# Side-chain replacements at the interface between an antibody Fv and an archaeal ribosomal protein

A glutamate in a loop of the target lay at the heart of the modelled site, paired with a lysine and an arginine of the antibody heavy chain. The target was an archaeal large ribosomal subunit protein uL15/eL18 domain-containing protein, possibly a single domain of it. All structures and binding changes came from predictions of each variant's interface, not from measurement.

Target sequence: MISQTLIKQREKRKTNPALVEIIEFARKKELLELAKRLSGPTRKQTKINVGEIDRLKEKNILVIGKVLGEGEIEHKINISALSFSKQAKEKLKKAGCEIRTIKEEIEKNHKLEGVKII

Starting Fv: VH: QVHLVQSGSELKKPGASVKVSCKASGYTFTDYRMKWVRQAPGQGLEWMGWITAGIGVTAYAQGFTGRFVFSLDTSVDTAFLEISSLKTEDTGIYYCATRFEVLPESDDDLVIYRPVWGRGTLVTVSS VL: QSVLTQPPSASGTPGQSVNISCSGSSSNIGKNSVYWYQQLPGTAPKLLIYRNNERPSGVPDRFSGSKSDTSASLAISGLRSEDEADYYCATSDNSTDLDLFGGGTKLTVL

Predicted structure:
Amino acid sequence: MISQTLIKQREKRKTNPALVEIIEFARKKELLELAKRLSGPTRKQTKINVGEIDRLKEKNILVIGKVLGEGEIEHKINISALSFSKQAKEKLKKAGCEIRTIKEEIEKNHKLEGVKII
Amino acid sequence: QVHLVQSGSELKKPGASVKVSCKASGYTFTDYRMKWVRQAPGQGLEWMGWITAGIGVTAYAQGFTGRFVFSLDTSVDTAFLEISSLKTEDTGIYYCATRFEVLPESDDDLVIYRPVWGRGTLVTVSS
Amino acid sequence: QSVLTQPPSASGTPGQSVNISCSGSSSNIGKNSVYWYQQLPGTAPKLLIYRNNERPSGVPDRFSGSKSDTSASLAISGLRSEDEADYYCATSDNSTDLDLFGGGTKLTVL
């Protein structure tokens, strides 16, 4: 069972208003597992390079954390994250990738069907 | 089977133009980048640059930013290299290359990408 | 300007081992996968090694690749006369978002 109360308590401890907004949006859309993971410790958020993403079989990816620009990505994927480095964004765009915020991804795909969360 | 089929040899005079084709099959053309390589006679391999199929974004290596143009026709999964104002030093073999995804047998394994090359198109520029 | 540096030539006798080096930088070999190609006289290049040390199906295990820091190496053990060819390293460069070839190494089997 995922506790809405626990998520709300964690949310109050966060100092980043943009992160709090995303957690609240996920809760309102009944994506409680995502909201729980977003509300976790910030230092445990994912940091992943485009070169690592390039090697994943999944083509629809949501990153709870930051996407960095090391390595190469040479194929099209759909990707959302909390943030992207400038180099990561440039490489993803040049590969023809669809880049979204997590909020935009939820708006397009309300149940996150077929989305790998990492 | 992934295949890249290139157009046949070309014999041209200086000042003319040539358009080399590279027809792709066996994979989703618009999901991957097409790369071009030149090899002048007796010389090494040179990356000329790439074009992202589907969106047409290009990058050209130094020395290839002028008379060399990459283009696409996605209705027939074909990439093109056009060389204008041909010079005798443009003589060489021109390759297209891409990579494709080979899915692993285990869900825990990473995707394997393998380069695939066309056989090359000889362009001869001679007076 | 990014460059991959290979020795212009290498040689060995049948049965010996040879290493071909490829030196780059932190923006290319240091961050990205290295590929090795064999080009026999009068033929198109053939992939020998991808992802630093992986062999495609049909490439004998006497060909091996390695990478350390900003350098890569192709090792060929048990040299055979048919190994006489040009060998190229290749990688991507993060500073330009373009690919690079080394200048090539002509291997002679004596």

Binder residues carry the prefix H: (heavy chain) or L: (light chain), and target residues carry none. Numbering is sequential along each chain and follows no antibody scheme.

The glutamate, E74, belonged to an acidic loop that also held E70 and E72. Heavy-chain CDR-H2 and light-chain CDR-L3 met a helix bearing K91 and K94, while CDR-H3 lay along D54, R55 and K57. Each variant was built on and compared with the working design, meaning the best design up to that point.

## CDR-H1, CDR-H2 and the lysine-bearing helix

The binder bearing H:R33E/H:V57Y was predicted to engage the target far less tightly than the starting design and was discarded. H:R33 had only grazed I73, E74, K94 and A95, and H:V57 had grazed K94. The variant could not be placed reliably, so its contacts were unknown. A glutamate near E74 may have been repelled, or the tyrosine may have crowded K94.

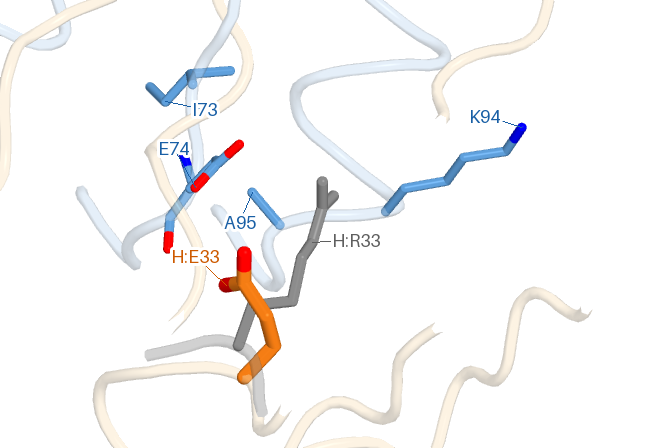
H:R33E is overlaid on the earlier design's pose, with the old side chain gray, the new one orange and target residues I73, E74, K94 and A95 blue. Throughout, dashed lines are the polar contacts of just the one model drawn; a bond that most other predictions lack is treated as absent in the text.

With H:D31V/H:T52I, the binder was expected to bind much less avidly, and the starting design was kept. H:D31 had shared a main-chain hydrogen bond with K76, while H:T52 had bonded to the K94 backbone and rested against A95. No dependable binding geometry emerged for the variant. Isoleucine lacks threonine's hydroxyl, so loss of the bond to K94 was one plausible cause.

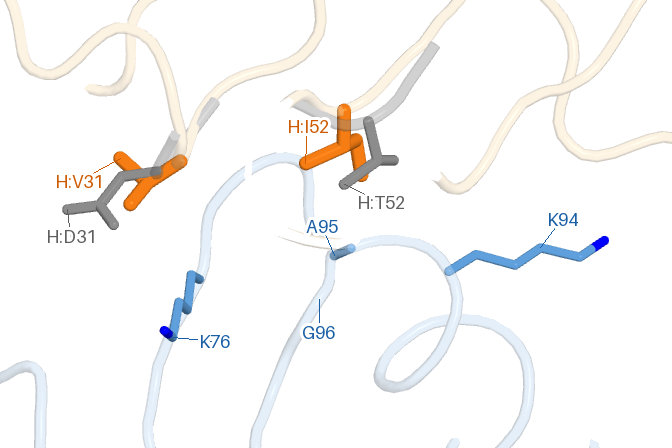
H:D31V/H:T52I is overlaid on the earlier design's pose beside K76, K94, A95 and G96.

In the computational screen, H:W50D/L:N94H was predicted to leave binding about the same and was not carried forward. H:D50 formed a salt bridge with K94 where the tryptophan had packed against it. L:H94 retained the hydrogen bond to K91, lay against G69 and E70, and bonded through its backbone to Q87. H:R33 also came close to the like charge of K94, which, along with the lost aromatic packing, may have offset the gains.

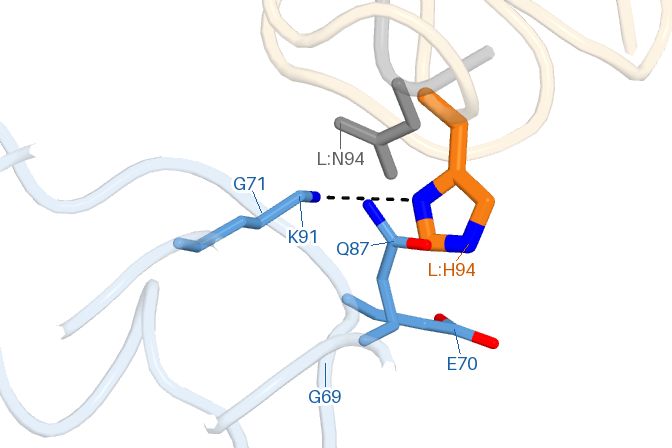
L:N94H is shown with G69, E70, G71, Q87 and K91.

## CDR-L3 and the acidic loop

With H:V57A/L:S92Y, the modelled complex seemed more tightly bound, and this variant became the working design. L:S92 had scarcely reached E72 and E74. The tyrosine laid its ring against G71 and E72 and hydrogen-bonded to K91 and the G71 backbone, while the smaller H:A57 settled against K94. Glycine leaves the main chain exposed, which probably suited a flat ring, although the contributions of the replacements were not separated.

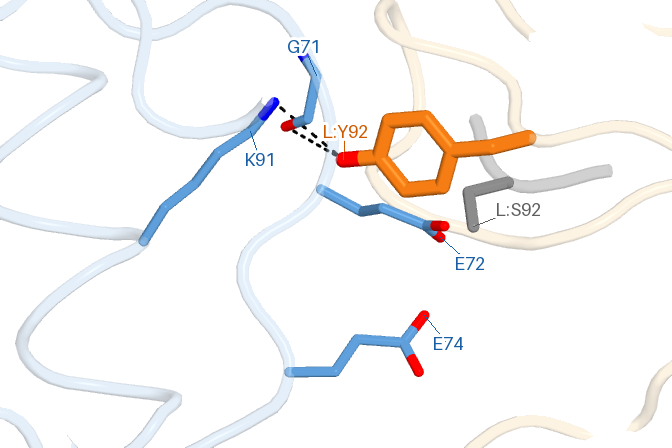
L:S92Y is shown with G71, E72, E74 and K91.

H:T52S/L:D99W was expected to strengthen the complex, and both replacements joined the working design. L:D99 had held a negative charge near E72 and E74, whereas the tryptophan packed against E72 and hydrogen-bonded to it. H:S52 kept the bond to the K94 backbone but gave up the threonine's packing. H:R33 and H:K35 gained salt bridges with E72, while the H:D31 bond to K76 and the H:E101 bridge to K59 were lost. Relief of repulsion at the acidic loop was a likely contributor.

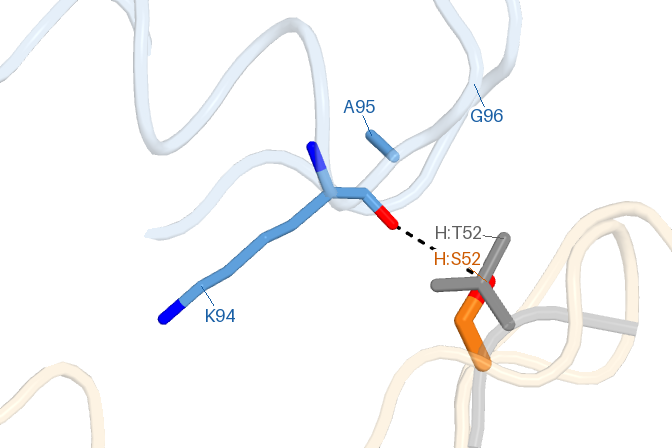
H:T52S is shown with K94, A95 and G96.

## CDR-H3 and the light-chain contacts

The binder bearing H:R99L/H:V111L was computed to engage the target far less tightly than the working design and was set aside. H:R99 had formed salt bridges with D54 and E74, but leucine kept only the packing against E74. H:L111 preserved the main-chain pairing with R55 and added contact with L56. The missing positive charge therefore seemed the likelier cause, though it was not tested alone.

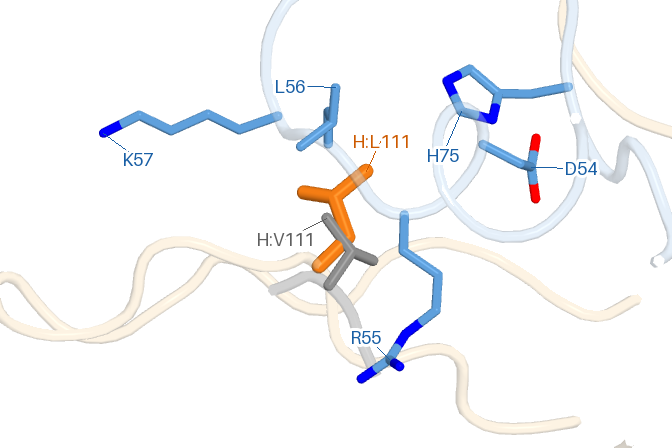
H:V111L is shown with D54, R55, L56, K57 and H75.

With L:N32E/L:Y92W, the binder was predicted to bind much less avidly, and neither replacement was kept. L:N32 had only brushed G71, whereas the glutamate brought a like charge close to E70. L:W92 still covered G71 and E72 and bonded to the G71 backbone, but it lacked the tyrosine's bond to K91. H:K35 also lost its bridge to E72. Both repulsion and the bulkier ring may have disturbed the fit.

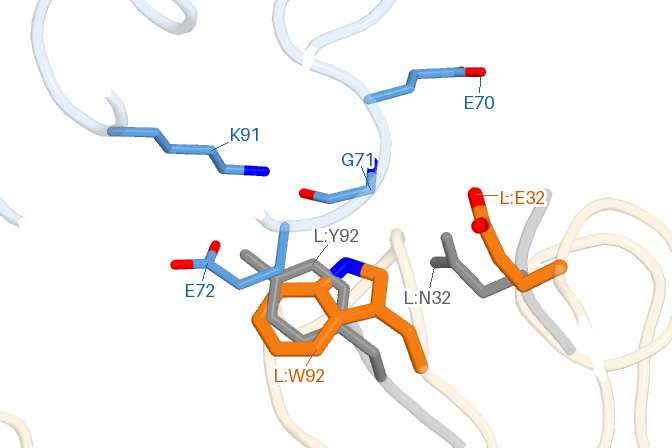
L:N32E/L:Y92W is shown with E70, G71, E72 and K91.

In the screen, H:Y113S/L:Y92I was predicted to weaken binding sharply and was dropped. H:Y113 had lain against D54 and R55 while bonding to H75 and the D54 backbone, and L:Y92 had linked the acidic loop to K91. The variant's position on the target was uncertain. Serine lacks tyrosine's reach and isoleucine its hydroxyl, so both patches may have suffered.

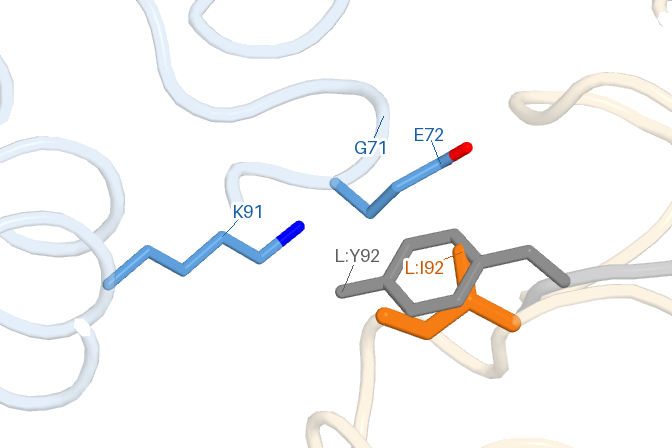
L:Y92I is shown with G71, E72 and K91.

With H:S52M/H:R99H, the computed complex seemed far more loosely bound, and the working design stood. The original residues had bonded to the K94 backbone and bridged D54 and E74, respectively, but no trustworthy contacts could be assigned to their replacements. Methionine has no hydroxyl, and histidine is shorter than arginine and mostly neutral, so either could have contributed.

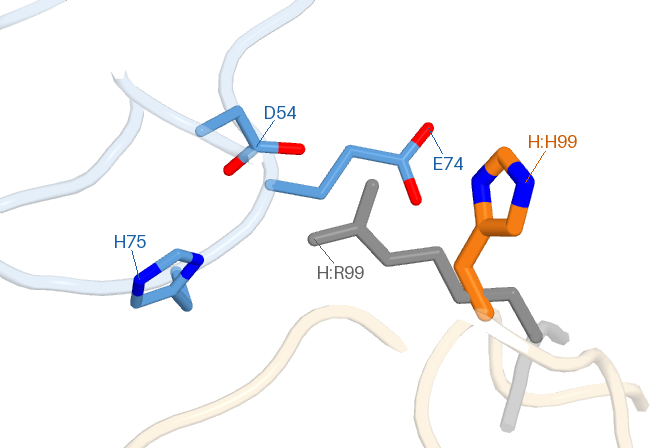
H:R99H is shown with D54, E74 and H75.

H:T30E/L:D97N was expected to weaken the complex greatly and was not retained. Neither H:T30 nor H:E30 made lasting contact with the target. L:D97 had rested against K91, and the asparagine hydrogen-bonded to it instead. Elsewhere, the H:K35 bridge to E72 was lost. Removing a negative charge beside the lysine-bearing helix may have mattered, but the local contacts did not explain so large a change.

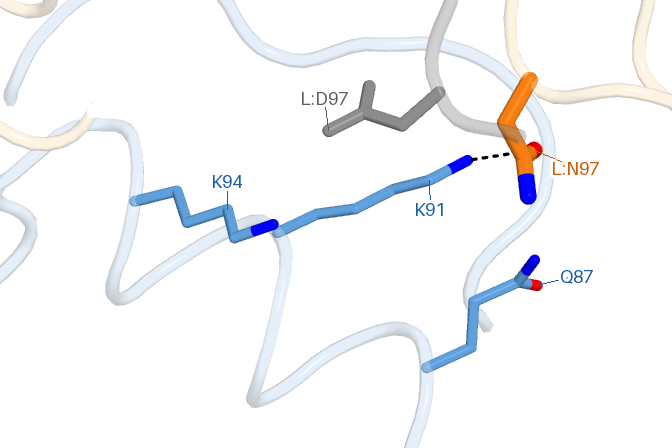
L:D97N is shown with Q87, K91 and K94.

## Between the acidic loop and the end of the helix

The binder bearing H:R33Y/H:I55Y was predicted to hold the target far less tightly than the working design and was discarded. H:Y33 packed against E74 and A95 but could not reproduce the arginine's salt bridge with E72, and the H:K35 bridge to E72 also disappeared. H:Y55 added K93 to the isoleucine's contacts with K94 and G96. The extra packing apparently did not make up for the lost charge pairing.

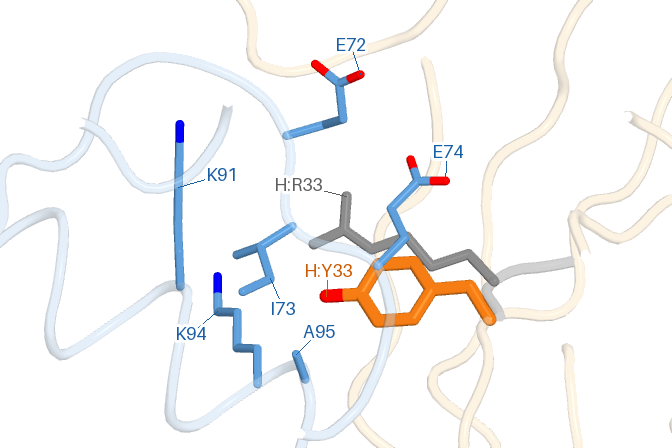
H:R33Y is shown with E72, I73, E74, K91, K94 and A95.

With H:I55L/L:Y92G, much less avid binding was expected, and the working design was unchanged. H:I55 had sat against K94 and G96, while L:Y92 had covered G71 and E72 and bonded to K91. The variant found no reliable orientation. Glycine removed the entire ring and may have loosened CDR-L3, although a cost from the leucine could not be excluded.

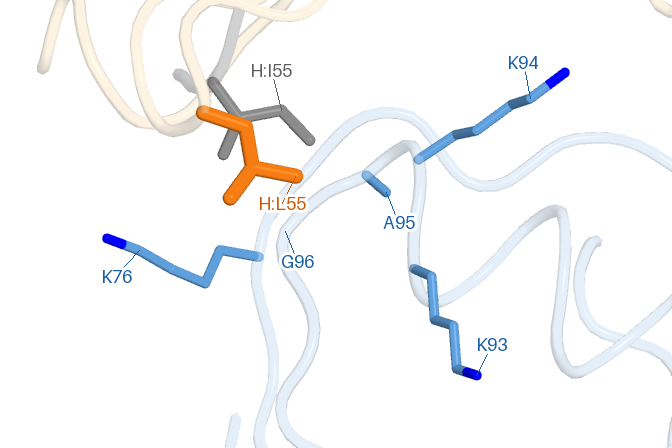
H:I55L is shown with K76, K93, K94, A95 and G96.

In the screen, H:Y32L/H:I55L was predicted to weaken binding severely and was set aside. H:Y32 had packed against E74 and H75 and hydrogen-bonded to H75, whereas H:L32 made no persistent contact. H:L55 still touched G96 but no longer K94. Both replacements thus shed contacts, and the change at H:I55 suggested that side-chain branching mattered at the end of the helix.

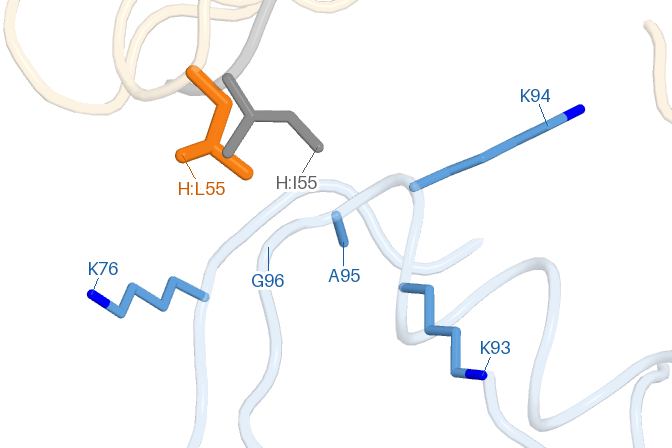
H:I55L is drawn in this variant beside K76, K93, K94, A95 and G96.

With H:S52N/H:L103E, the modelled complex seemed more tightly bound, and the variant became the working design. H:S52 had hydrogen-bonded to the K94 backbone, whereas the longer asparagine bonded to the backbone of E74. H:Y32 ceased to pack against H75. A further tie to the acidic loop may explain the gain. Neither H:L103 nor H:E103 touched the target consistently, but an indirect effect of that replacement remained possible.

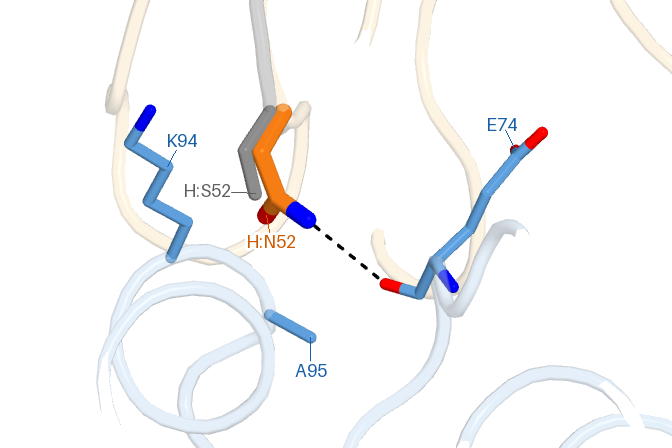
H:S52N is shown with E74, K94 and A95.

## CDR-H1 and CDR-H3 around E74 and H75

H:D31E/H:R33W was expected to weaken the complex greatly and was not adopted. H:D31 had only skimmed E74 and H75, while H:R33 had bridged to E72 and packed against E74. The new complex was too uncertain for its contacts to be read. A bulky, neutral indole was probably a poor substitute for arginine beside these glutamates.

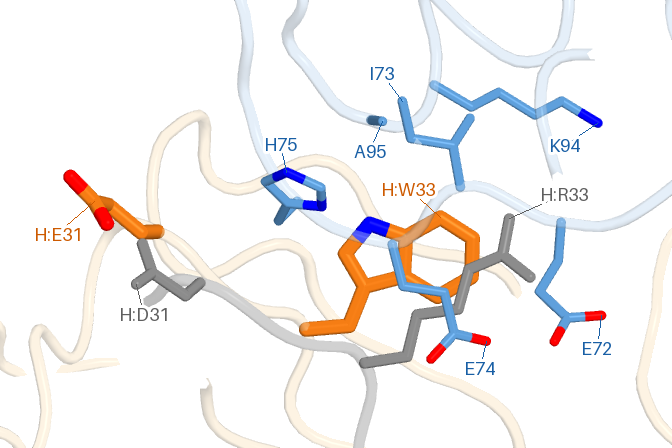
H:D31E/H:R33W is shown with E72, I73, E74, H75, K94 and A95.

The binder bearing H:Y32L/H:R99I was computed to engage the target far less tightly than the working design and was dropped. By this stage H:Y32 made only a glancing contact with E74, whereas H:R99 still bridged D54 and E74. The variant could not be positioned with confidence. As with leucine and histidine in place of H:R99, loss of the positive charge was the simplest inference.

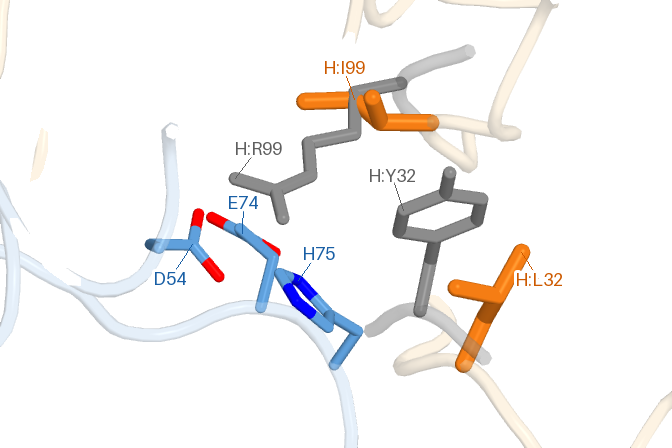
H:Y32L/H:R99I is shown with D54, E74 and H75.

With H:D31E/H:D107A, the binder was predicted to bind much as before, so the working design was kept. H:E31 reached further than the aspartate, forming a salt bridge with K59 and resting against H75. H:A107 lost the bond that the H:D107 backbone had made to K57. These effects may have cancelled, or both may have been small. The tolerance of H:D31E here pointed to H:R33W as the likelier cause of the earlier drop.

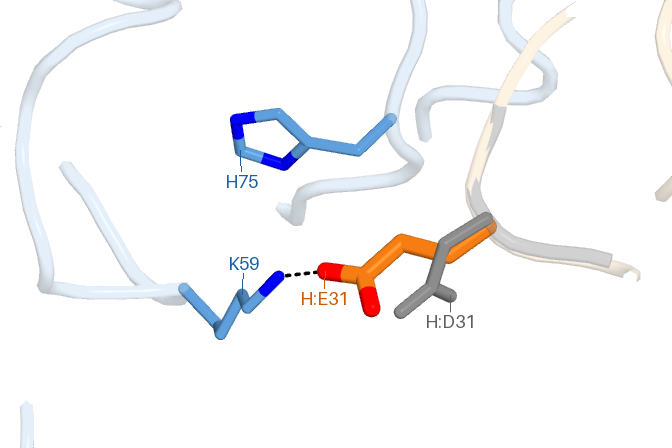
H:D31E is shown with K59 and H75.

## The resulting interface

The best design overall carried H:T52N/H:V57A/H:L103E/L:S92Y/L:D99W, having reached H:N52 by way of serine. It was predicted to bind far more strongly than the starting Fv, and its interface was modelled with confidence.

Final Fv: VH: QVHLVQSGSELKKPGASVKVSCKASGYTFTDYRMKWVRQAPGQGLEWMGWINAGIGATAYAQGFTGRFVFSLDTSVDTAFLEISSLKTEDTGIYYCATRFEVEPESDDDLVIYRPVWGRGTLVTVSS VL: QSVLTQPPSASGTPGQSVNISCSGSSSNIGKNSVYWYQQLPGTAPKLLIYRNNERPSGVPDRFSGSKSDTSASLAISGLRSEDEADYYCATYDNSTDLWLFGGGTKLTVL

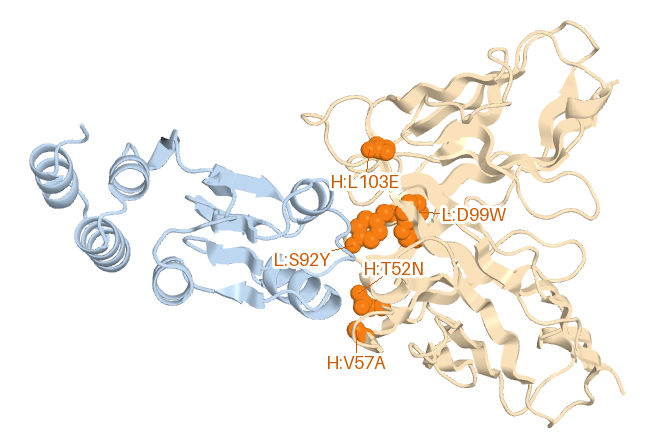
The whole final complex is shown with the target pale blue, the binder pale orange and the side chains that differ from the start as orange spheres.

Because replacements were made in pairs, the preferences at single positions remain inferences. Above all, the predictions favored positive charge facing the target's acids: H:R33 at E72, H:K35 at E72 and E74, and H:R99 between D54 and E74. They also favored aromatic residues that both pack and hydrogen-bond, namely L:Y92 between G71, E72 and K91, L:W99 at E72, and H:Y113 at D54 and H75. A small polar residue such as H:N52 suited the nearby target backbone. H:W50, H:I55 and a compact H:A57 enclosed K94, with L:D97 supplying its countercharge, while H:L110 and H:V111 lay along R55.

The predictions disfavored variants that placed acidic side chains beside E70, E72 or E74, replaced H:R33 or H:R99, or put a hydrophobic residue at heavy-chain position 52. Variants that exchanged H:Y32, H:I55, H:Y113, L:Y92 or L:D97 also fared poorly, in some cases even with a closely related side chain.